How can an antibody grip a surface where greasy side chains lie among exposed backbone groups and charged residues? The target, a response regulator CheY-like domain-containing protein, poses this problem across a patch of helices, strands and loops, where burying a polar group means stripping away its water.

Target sequence: MSDIVDTRAGATKVLVVEDEFFIADELRRKLTAAGLQVLGPVSSNERALDLLEQDRPDVAVLDVHLGEARVTAVAAKLRQLNVPIVLATASLAHELASDPVLAGAVILEKPTDFGLLIETVRRAVK

Starting antibody Fv: VH: QVQLVQSGAEVKKPGASVKVSCKASGYDFLLNNMHWVRQAPGQGLEWMGYIQAINGQTSYHQNFKDRVTMTRDTSISTAYMELSRLRSDDTAVYYCARIPGFYGGSGGMDIWGQGTTVTVSS VL: DIVMSQSPSSLSASVGDRVTITCKSSQSLLQDEYDSNLLAWYQQKPGKSPKLLIYWASKRASGVPDRFSGSGSGTDFTLTISSLQPEDFATYYCQQPLYPWTFGQGTKLEIK

Predicted complex (target, then binder):
């Protein structure tokens, strides 16, 4: 008698860095409903860096602006960890082209299309 | 296998336009950036601009911004570069090259097309 | 625009030699946020497209032999080939990978 063995990998871990509460909460809810594990959401570089000391995401969803700061420190750390980055932002590619950390990163324009976001996240970890 | 395959060589007269295609395979075209770089005979490499496949947004080198248009067709994983008002000094090999979009633009151009020779002569 | 200057413009060397090529940028390529230098090196053989060798000043691209190494910080960078092989005769370019993605003028490495 053979047993059926489910070899499903653990849920894909998505770091969410977003300082707008309602956007962050909606991201968390939508990503969770799609079967993804959300790390965060967190609203600052410092809190995101603290999370990264404890757990490694498979992909990160970042807003460019966190209040008065840019998400640059977290993005730089994620790049060093070889973790893919998706920007969910109102910023445009040409506005970021001279940013040493954010230039060329994949931009999903606000307002966020959650179907596209989820598909993009799943593609990023393939 | 990951590759970029470009359209064939072109011969143009001054004042014409050329449109070079670059078809991607073996990777997720939508989630990566496509750069265009040219090389005149006996010369070095000159960056022209790039396009993000997912959104169609571009950033052009100032020397080309008034004459270049970069587009893509996501349904066939193909990027295009069109250069208008051609001059004899636009004679060059034109390359497409990928920079992975997930890690930003700070990496390198890790996959290059084979190049497309464009000759501009009267 | 950031200017990238390579030296020498050309050099001749024999198989087995240790070769160094330098690249200077007009502005620092060191990024304080992650203490990394944004610089890439490419190899181009005649009639072929360029091939990425090194990114972030010192990281080898996939499939690049260990004899290739990159070093340097700030404005001064070096590509080293520790023991030259016949297939290494080519032109080498440095590049800063931010707008406007500026390349050095190239260094041609020829067989002696």
């Amino acid at each position: 008698m053979s047993d059926i063995v489910d070899t499903r990998a653990g849920a894909t871990k998505v770091l969410v860095v977003e300082d707008e509460f309602f956007i962050a909460d909606e991201l968390r809810r939508k990503l969770t409903a799609a079967g993804l594990q959300v790390l965060g959401p967190v609203s600052s570089n410092e809190r995101a860096l603290d999370l990264l000391e404890q757990d490694r995401p498979d992909v990160a969803v970042l807003d460019v602006h966190l209040g008065e700061a840019r998400v640059t420190a977290v993005a730089a750390k994620l790049r060093q960890l070889n973790v893919p980055i998706v920007l969910a932002t109102a910023s445009l590619a040409h506005e970021l082209a001279s940013d040493p950390v954010l230039a060329g990163a994949v931009i999903l324009e606000k307002p966020t299309d959650f179907g596209l976001l989820i598909e993009t996240v799943r593609r990023a970890v393939k | 296998q990951v590759q970029l395959v470009q359209s064939g060589a072109e011969v143009k007269k001054p004042g014409a336009s050329v449109k070079v295609s670059c078809k991607a395979s073996g990777y997720d075209f939508l989630l990566n950036n496509m750069h265009w770089v040219r090389q005149a005979p006996g010369q070095g490499l000159e960056w022209m601009g790039y396009i993000q496949a997912i959104n169609g947004q571009t950033s052009y080198h100032q020397n080309f911004k008034d004459r270049v248009t970069m587009t893509r067709d996501t349904s066939i994983s193909t990027a295009y570069m069109e250069l208008s008002r051609l001059r004899s000094d636009d004679t060059a090999v034109y390359y497409c090259a990928r920079i992975p979009g997930f890690y930003g633009g700070s990496g390198g151009m890790d996959i290059w097309g084979q190049g497309t020779t464009v000759t501009v002569s009267s | 625009d950031i200017v990238m200057s390579q030296s020498p413009s050309s050099l001749s060397a024999s198989v087995g030699d240790r070769v160094t090529i330098t690249c200077k940028s007009s502005q620092s390529l060191l990024q304080d946020e992650y203490d990394s230098n944004l610089l890439a090196w490419y190899q181009q053989k005649p009639g072929k497209s360029p091939k990425l060798l090194i990114y972030w000043a010192s990281k080898r691209a996939s499939g690049v032999p260990d004899r290739f190494s990159g070093s340097g910080s700030g404005t001064d960078f070096t590509l080293t080939i520790s023991s030259l092989q016949p297939e290494d005769f080519a032109t080498y370019y440095c590049q800063q990978p931010l707008y406007p993605w500026t390349f050095g003028q190239g260094t041609k490495l020829e067989i002696k």

All structures and binding effects here are computed, and only experiments could confirm them. Binder residues are marked VH or VL, and unmarked residues belong to the target. Numbering runs sequentially along each chain. Each candidate is built from and compared with the working design, the best so far.

Does serine in place of VH Gln57, with phenylalanine in place of VH Gly101, reduce affinity? The glutamine touches Leu92 and hydrogen-bonds to Glu109 and the Ala93 backbone. The glycine bonds backbone to backbone with Val106.

Result: Yes, predicted affinity drops sharply, and no reliable binding geometry emerges. Lost hydrogen bonds or crowding could be responsible, but the two mutations cannot be separated here.

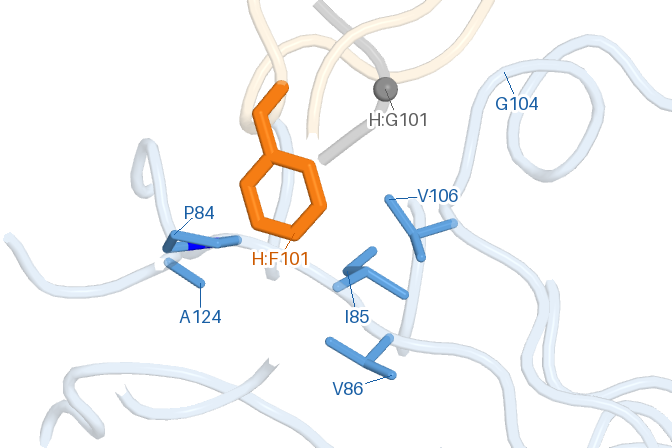
Phenylalanine in place of VH Gly101 near Ile85 and Val106, with the old side chain gray, the new one orange and target residues blue. Here and below, any dashes link polar atoms that lie close in one sampled model; the text follows the consensus of the predictions, so the two can differ.

How is binding affected by tyrosine in place of VL Leu98, which rests against Pro100 from CDR-L3?

Result: Very positively, by prediction, and this becomes the working design. The tyrosine still meets Pro100, and aromatic faces often suit proline rings. That may explain the gain despite losses elsewhere, including the backbone bond between VL Tyr99 and Ala97.

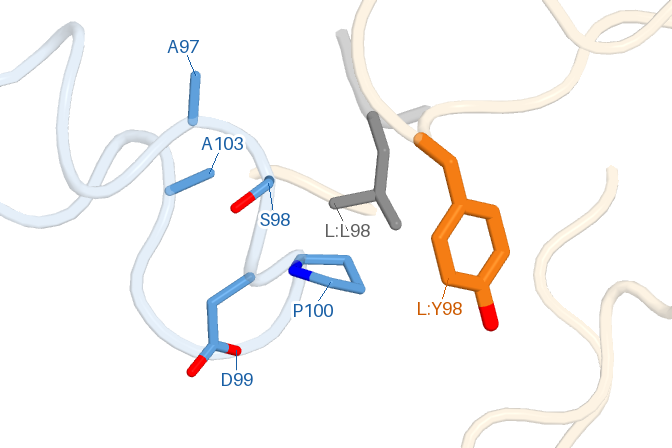
Tyrosine in place of VL Leu98, near Ser98, Asp99 and Pro100.

Does binding rise with glycine in place of VH Tyr103? This CDR-H3 tyrosine lies against Asn82 and Pro84.

Result: No, modelled binding falls. Glycine only grazes Arg79, so the loss probably reflects the missing ring and perhaps a floppier loop.

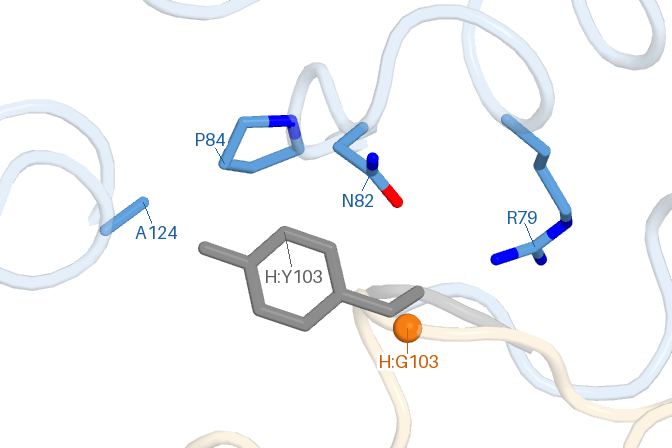
Glycine in place of VH Tyr103, near Arg79, Asn82 and Pro84.

How does leucine in place of VH Gln57 change affinity? From CDR-H2, the glutamine contacts Leu92 and Ala93, hydrogen-bonding to the latter's backbone and to Glu109.

Result: It is predicted to lower affinity greatly, leaving the complex without a dependable arrangement. Leucine is similar in size, but its side chain cannot hydrogen-bond, which suggests that the amide matters.

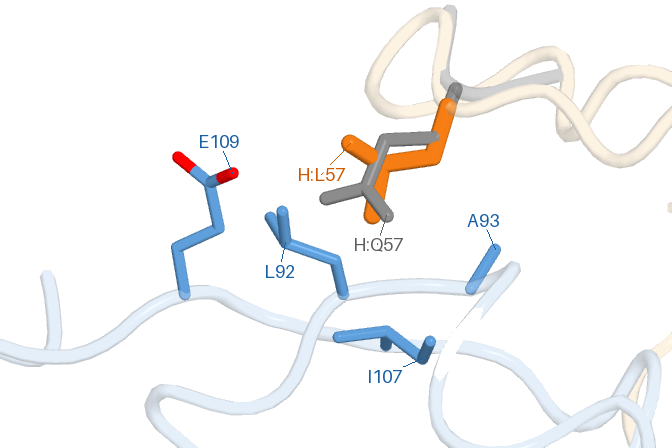
Leucine in place of VH Gln57, near Leu92, Ala93 and Glu109.

Does methionine in place of VH Ser59, with asparagine in place of VL Tyr34, reduce affinity? The serine touches His94. The CDR-L1 tyrosine covers Ala76 and Val101 and hydrogen-bonds to Arg79 and Gln80.

Result: Yes, computed affinity decreases steeply. Methionine reaches Ala93 and Ala97 as well as His94, while asparagine retains only contact with Ala76 and Gln80. Losing the tyrosine's reach is a plausible cause, though methionine may contribute.

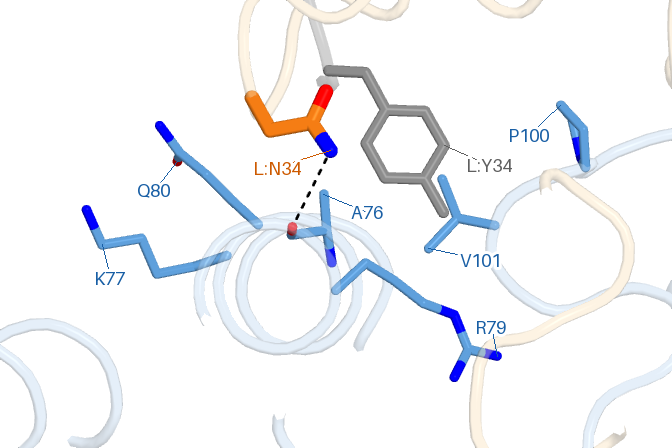
Asparagine in place of VL Tyr34, near Ala76, Arg79, Gln80 and Val101.

How is binding affected by phenylalanine in place of VH Ile54, a CDR-H2 residue nestled against Val106 and Leu108?

Result: Very negatively, in the model. The ring keeps both partners and adds Leu116, but VH Phe102 loses Val106 and VL Tyr34 loses its bond to Arg79. The extra bulk may unsettle the wider interface.

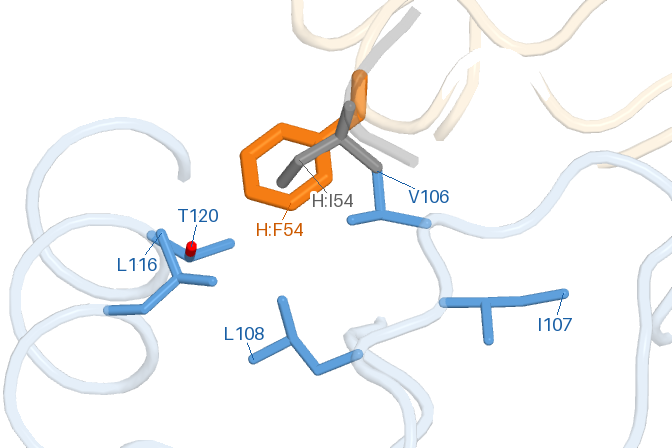
Phenylalanine in place of VH Ile54, near Val106, Leu108 and Leu116.

Does binding rise with leucine in place of VH Phe102 and phenylalanine in place of VL Leu38? VH Phe102 sits against Pro84, Ile85, Val86, Val106 and Ala124, while VL Leu38 touches Pro100.

Result: Yes, predicted binding rises, and both mutations join the working design. VH Leu102 keeps Pro84, Val106 and Ala124 and bonds backbone to backbone with Ile85. VL Phe38 spans Pro100 and Val101, and VH Gly105 gains a backbone bond to Val101, although VH Gln52 loses its bonds to Ala105 and Ile107. The loops may seat better, but neither mutation can be credited alone.

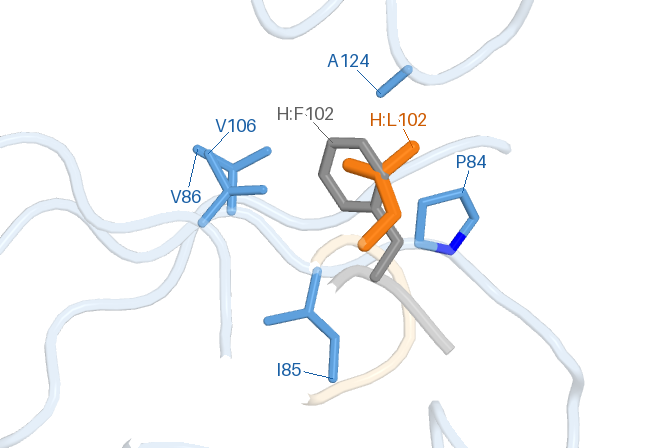
Leucine in place of VH Phe102, near Pro84, Ile85, Val106 and Ala124.

How does glutamine in place of VH Asn33 change affinity? This CDR-H1 asparagine hydrogen-bonds to the Gly104 backbone.

Result: Expected affinity is much lower, and the binder cannot be placed with confidence. Glutamine offers the same amide one carbon farther out, so this bond probably depends on exact reach.

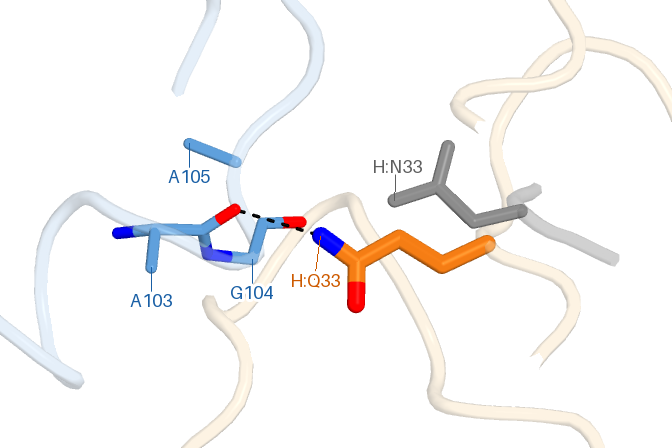
Glutamine in place of VH Asn33, near Ala103, Gly104 and Ala105.

Does serine in place of VH Gly56 reduce affinity? This CDR-H2 glycine has no consistent contact with the target.

Result: No, predicted affinity seems steady, and the working design keeps its glycine. Serine finds no regular partner either, which likely explains the indifference, although VH Leu30 now touches Arg123.

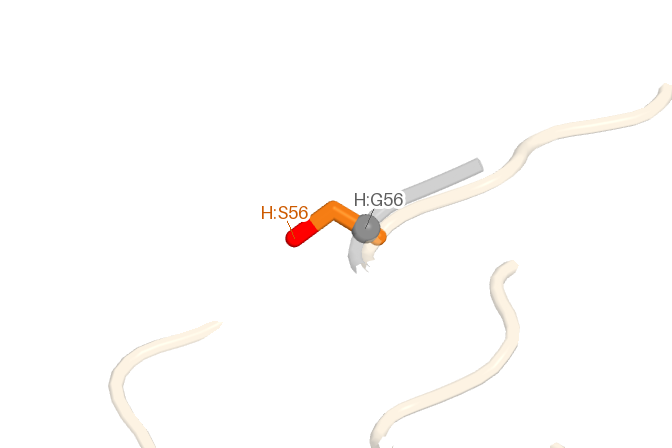
Serine in place of VH Gly56, with no target residue close enough to show.

How is binding affected by glycine in place of VH Tyr103 together with leucine in place of VL Tyr34? In the working design, VH Tyr103 contacts Arg79, Asn82, Val83 and Pro84, its backbone bonding to Arg79. VL Tyr34 touches Thr72, Ala76 and Val101 and hydrogen-bonds to Asp99.

Result: Negatively, according to the prediction. Glycine merely brushes Arg79, leucine meets only Ala76 and Gln80, and the CDR-H3 backbone bonds to Ile85 and Val101 disappear. The glycine mutation is unfavorable by itself in the earlier candidate, so leucine's share is unclear.

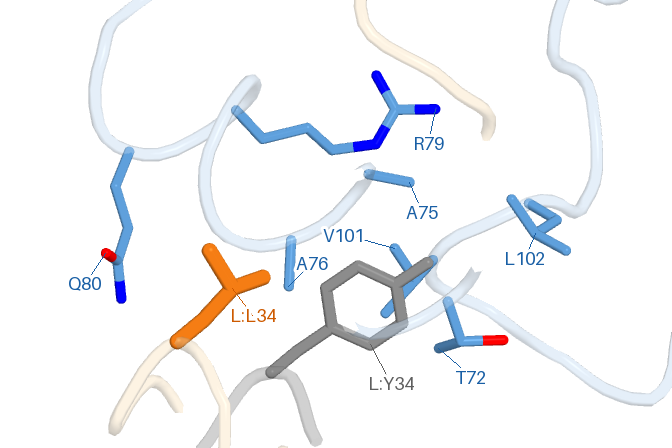
Leucine in place of VL Tyr34, near Thr72, Ala76, Gln80 and Val101.

Does binding rise with tyrosine in place of VH Ile54 and valine in place of VH Gly104? The isoleucine leans on Val106 and Leu108, while the glycine skims the target's Val101, Gly104 and Ala105.

Result: No, computed binding falls. Tyrosine trades Val106 for Leu116 and hydrogen-bonds to Thr120. Valine reaches Ala75, Arg79, Ile85, Val101 and Leu102. Meanwhile, VL loses hydrogen bonds to Ser98 and Asp99. The added contacts do not explain the decline, though strain from either larger residue might.

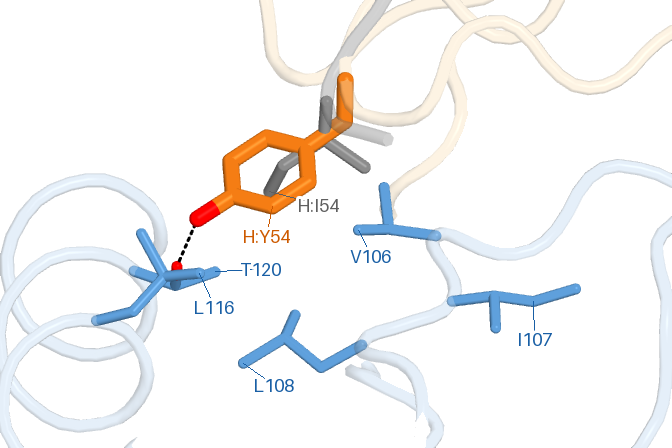
Tyrosine in place of VH Ile54, near Leu108, Leu116 and Thr120.

How does asparagine in place of VL Pro97, which touches Pro100 from CDR-L3, change affinity?

Result: It lowers modelled affinity severely, with no trustworthy docking arrangement. Proline may both shape the loop and supply a nonpolar contact, jobs that a flexible, polar asparagine does poorly.

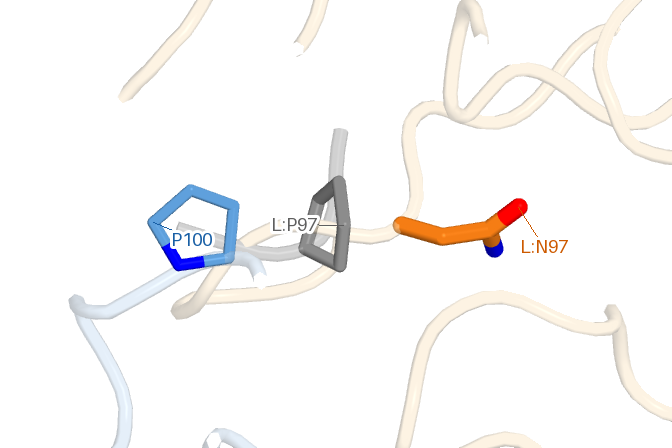
Asparagine in place of VL Pro97, near Pro100.

Does tryptophan in place of VH Leu102 reduce affinity? The leucine fits among Pro84, Val106 and Ala124, with its backbone bonded to that of Ile85.

Result: Yes, predicted affinity decreases greatly, and the binder's position becomes uncertain. Since leucine and phenylalanine both fit here, the double ring is probably too large.

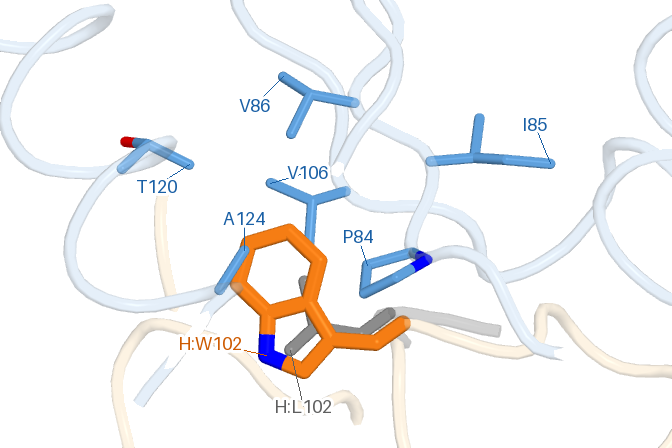
Tryptophan in place of VH Leu102, near Pro84, Ile85, Val106 and Ala124.

How is binding affected by aspartate in place of VH Ile54, the neighbor of Val106 and Leu108?

Result: Very negatively in the computation, which finds no convincing complex. Burying a charge against these greasy side chains is likely costly. Taken with the aromatic candidates, this suggests a need for both modest size and nonpolar character.

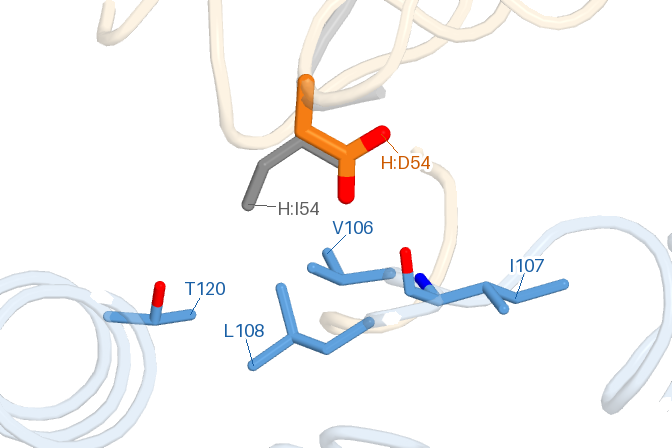
Aspartate in place of VH Ile54, laid onto the earlier design's pose near Val106 and Leu108.

Does binding rise with histidine in place of VH Gly101, the CDR-H3 residue whose backbone pairs with that of Val106?

Result: No, predicted binding falls, and the binder shifts on the target. Histidine touches Val106, but its backbone now bonds to Arg79. VH Leu102 loses Ala124 and its bond to Ile85, and VH Tyr103 loses Asn82. A bulky side chain here seems to push the loop out of register.

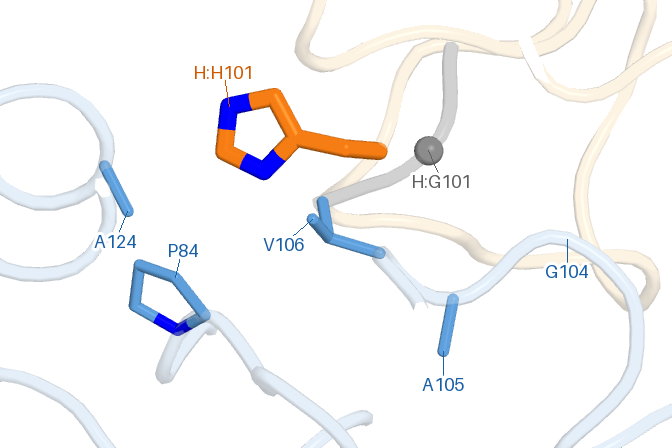
Histidine in place of VH Gly101, near Pro84, Val106 and Ala124.

The best design overall carries tyrosine in place of VL Leu98, leucine in place of VH Phe102 and phenylalanine in place of VL Leu38. It is predicted to bind far better than the starting antibody, with a confidently modelled interface.

Final sequence: VH: QVQLVQSGAEVKKPGASVKVSCKASGYDFLLNNMHWVRQAPGQGLEWMGYIQAINGQTSYHQNFKDRVTMTRDTSISTAYMELSRLRSDDTAVYYCARIPGLYGGSGGMDIWGQGTTVTVSS VL: DIVMSQSPSSLSASVGDRVTITCKSSQSLLQDEYDSNFLAWYQQKPGKSPKLLIYWASKRASGVPDRFSGSGSGTDFTLTISSLQPEDFATYYCQQPYYPWTFGQGTKLEIK

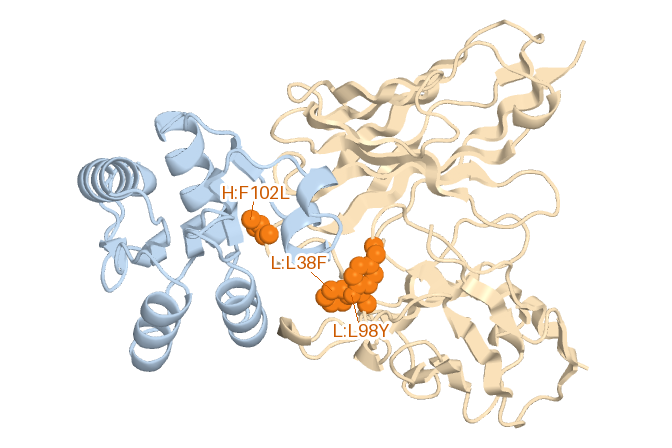
The whole final complex, with the target pale blue, the binder pale orange and side chains that differ from the start as orange spheres.

What, then, does this target want from a binder? Around Pro100 and Val101, the predictions favor rings: VL Tyr98 most clearly, the retained VL Pro97, and VL Phe38, whose benefit is seen only alongside VH Leu102. In CDR-H3, they favor backbone pairing with Val106 and Ile85, with glycine at VH 101, a medium-sized hydrophobic residue at VH 102 and tyrosine at VH 103 over Asn82 and Pro84. They also prefer compact, nonpolar VH Ile54 against Val106 and Leu108, and the amides of VH Asn33 and VH Gln57 for the target's Gly104 backbone and Glu109, respectively. VL Tyr34 looks worth keeping, though it is never changed alone.

The predictions disfavor bulk at VH 101, tryptophan at VH 102, aromatic rings or a negative charge at VH 54, a longer amide at VH 33 and loss of the amide at VH 57. Extra contacts offer little when they come at the expense of existing hydrogen bonds and fit.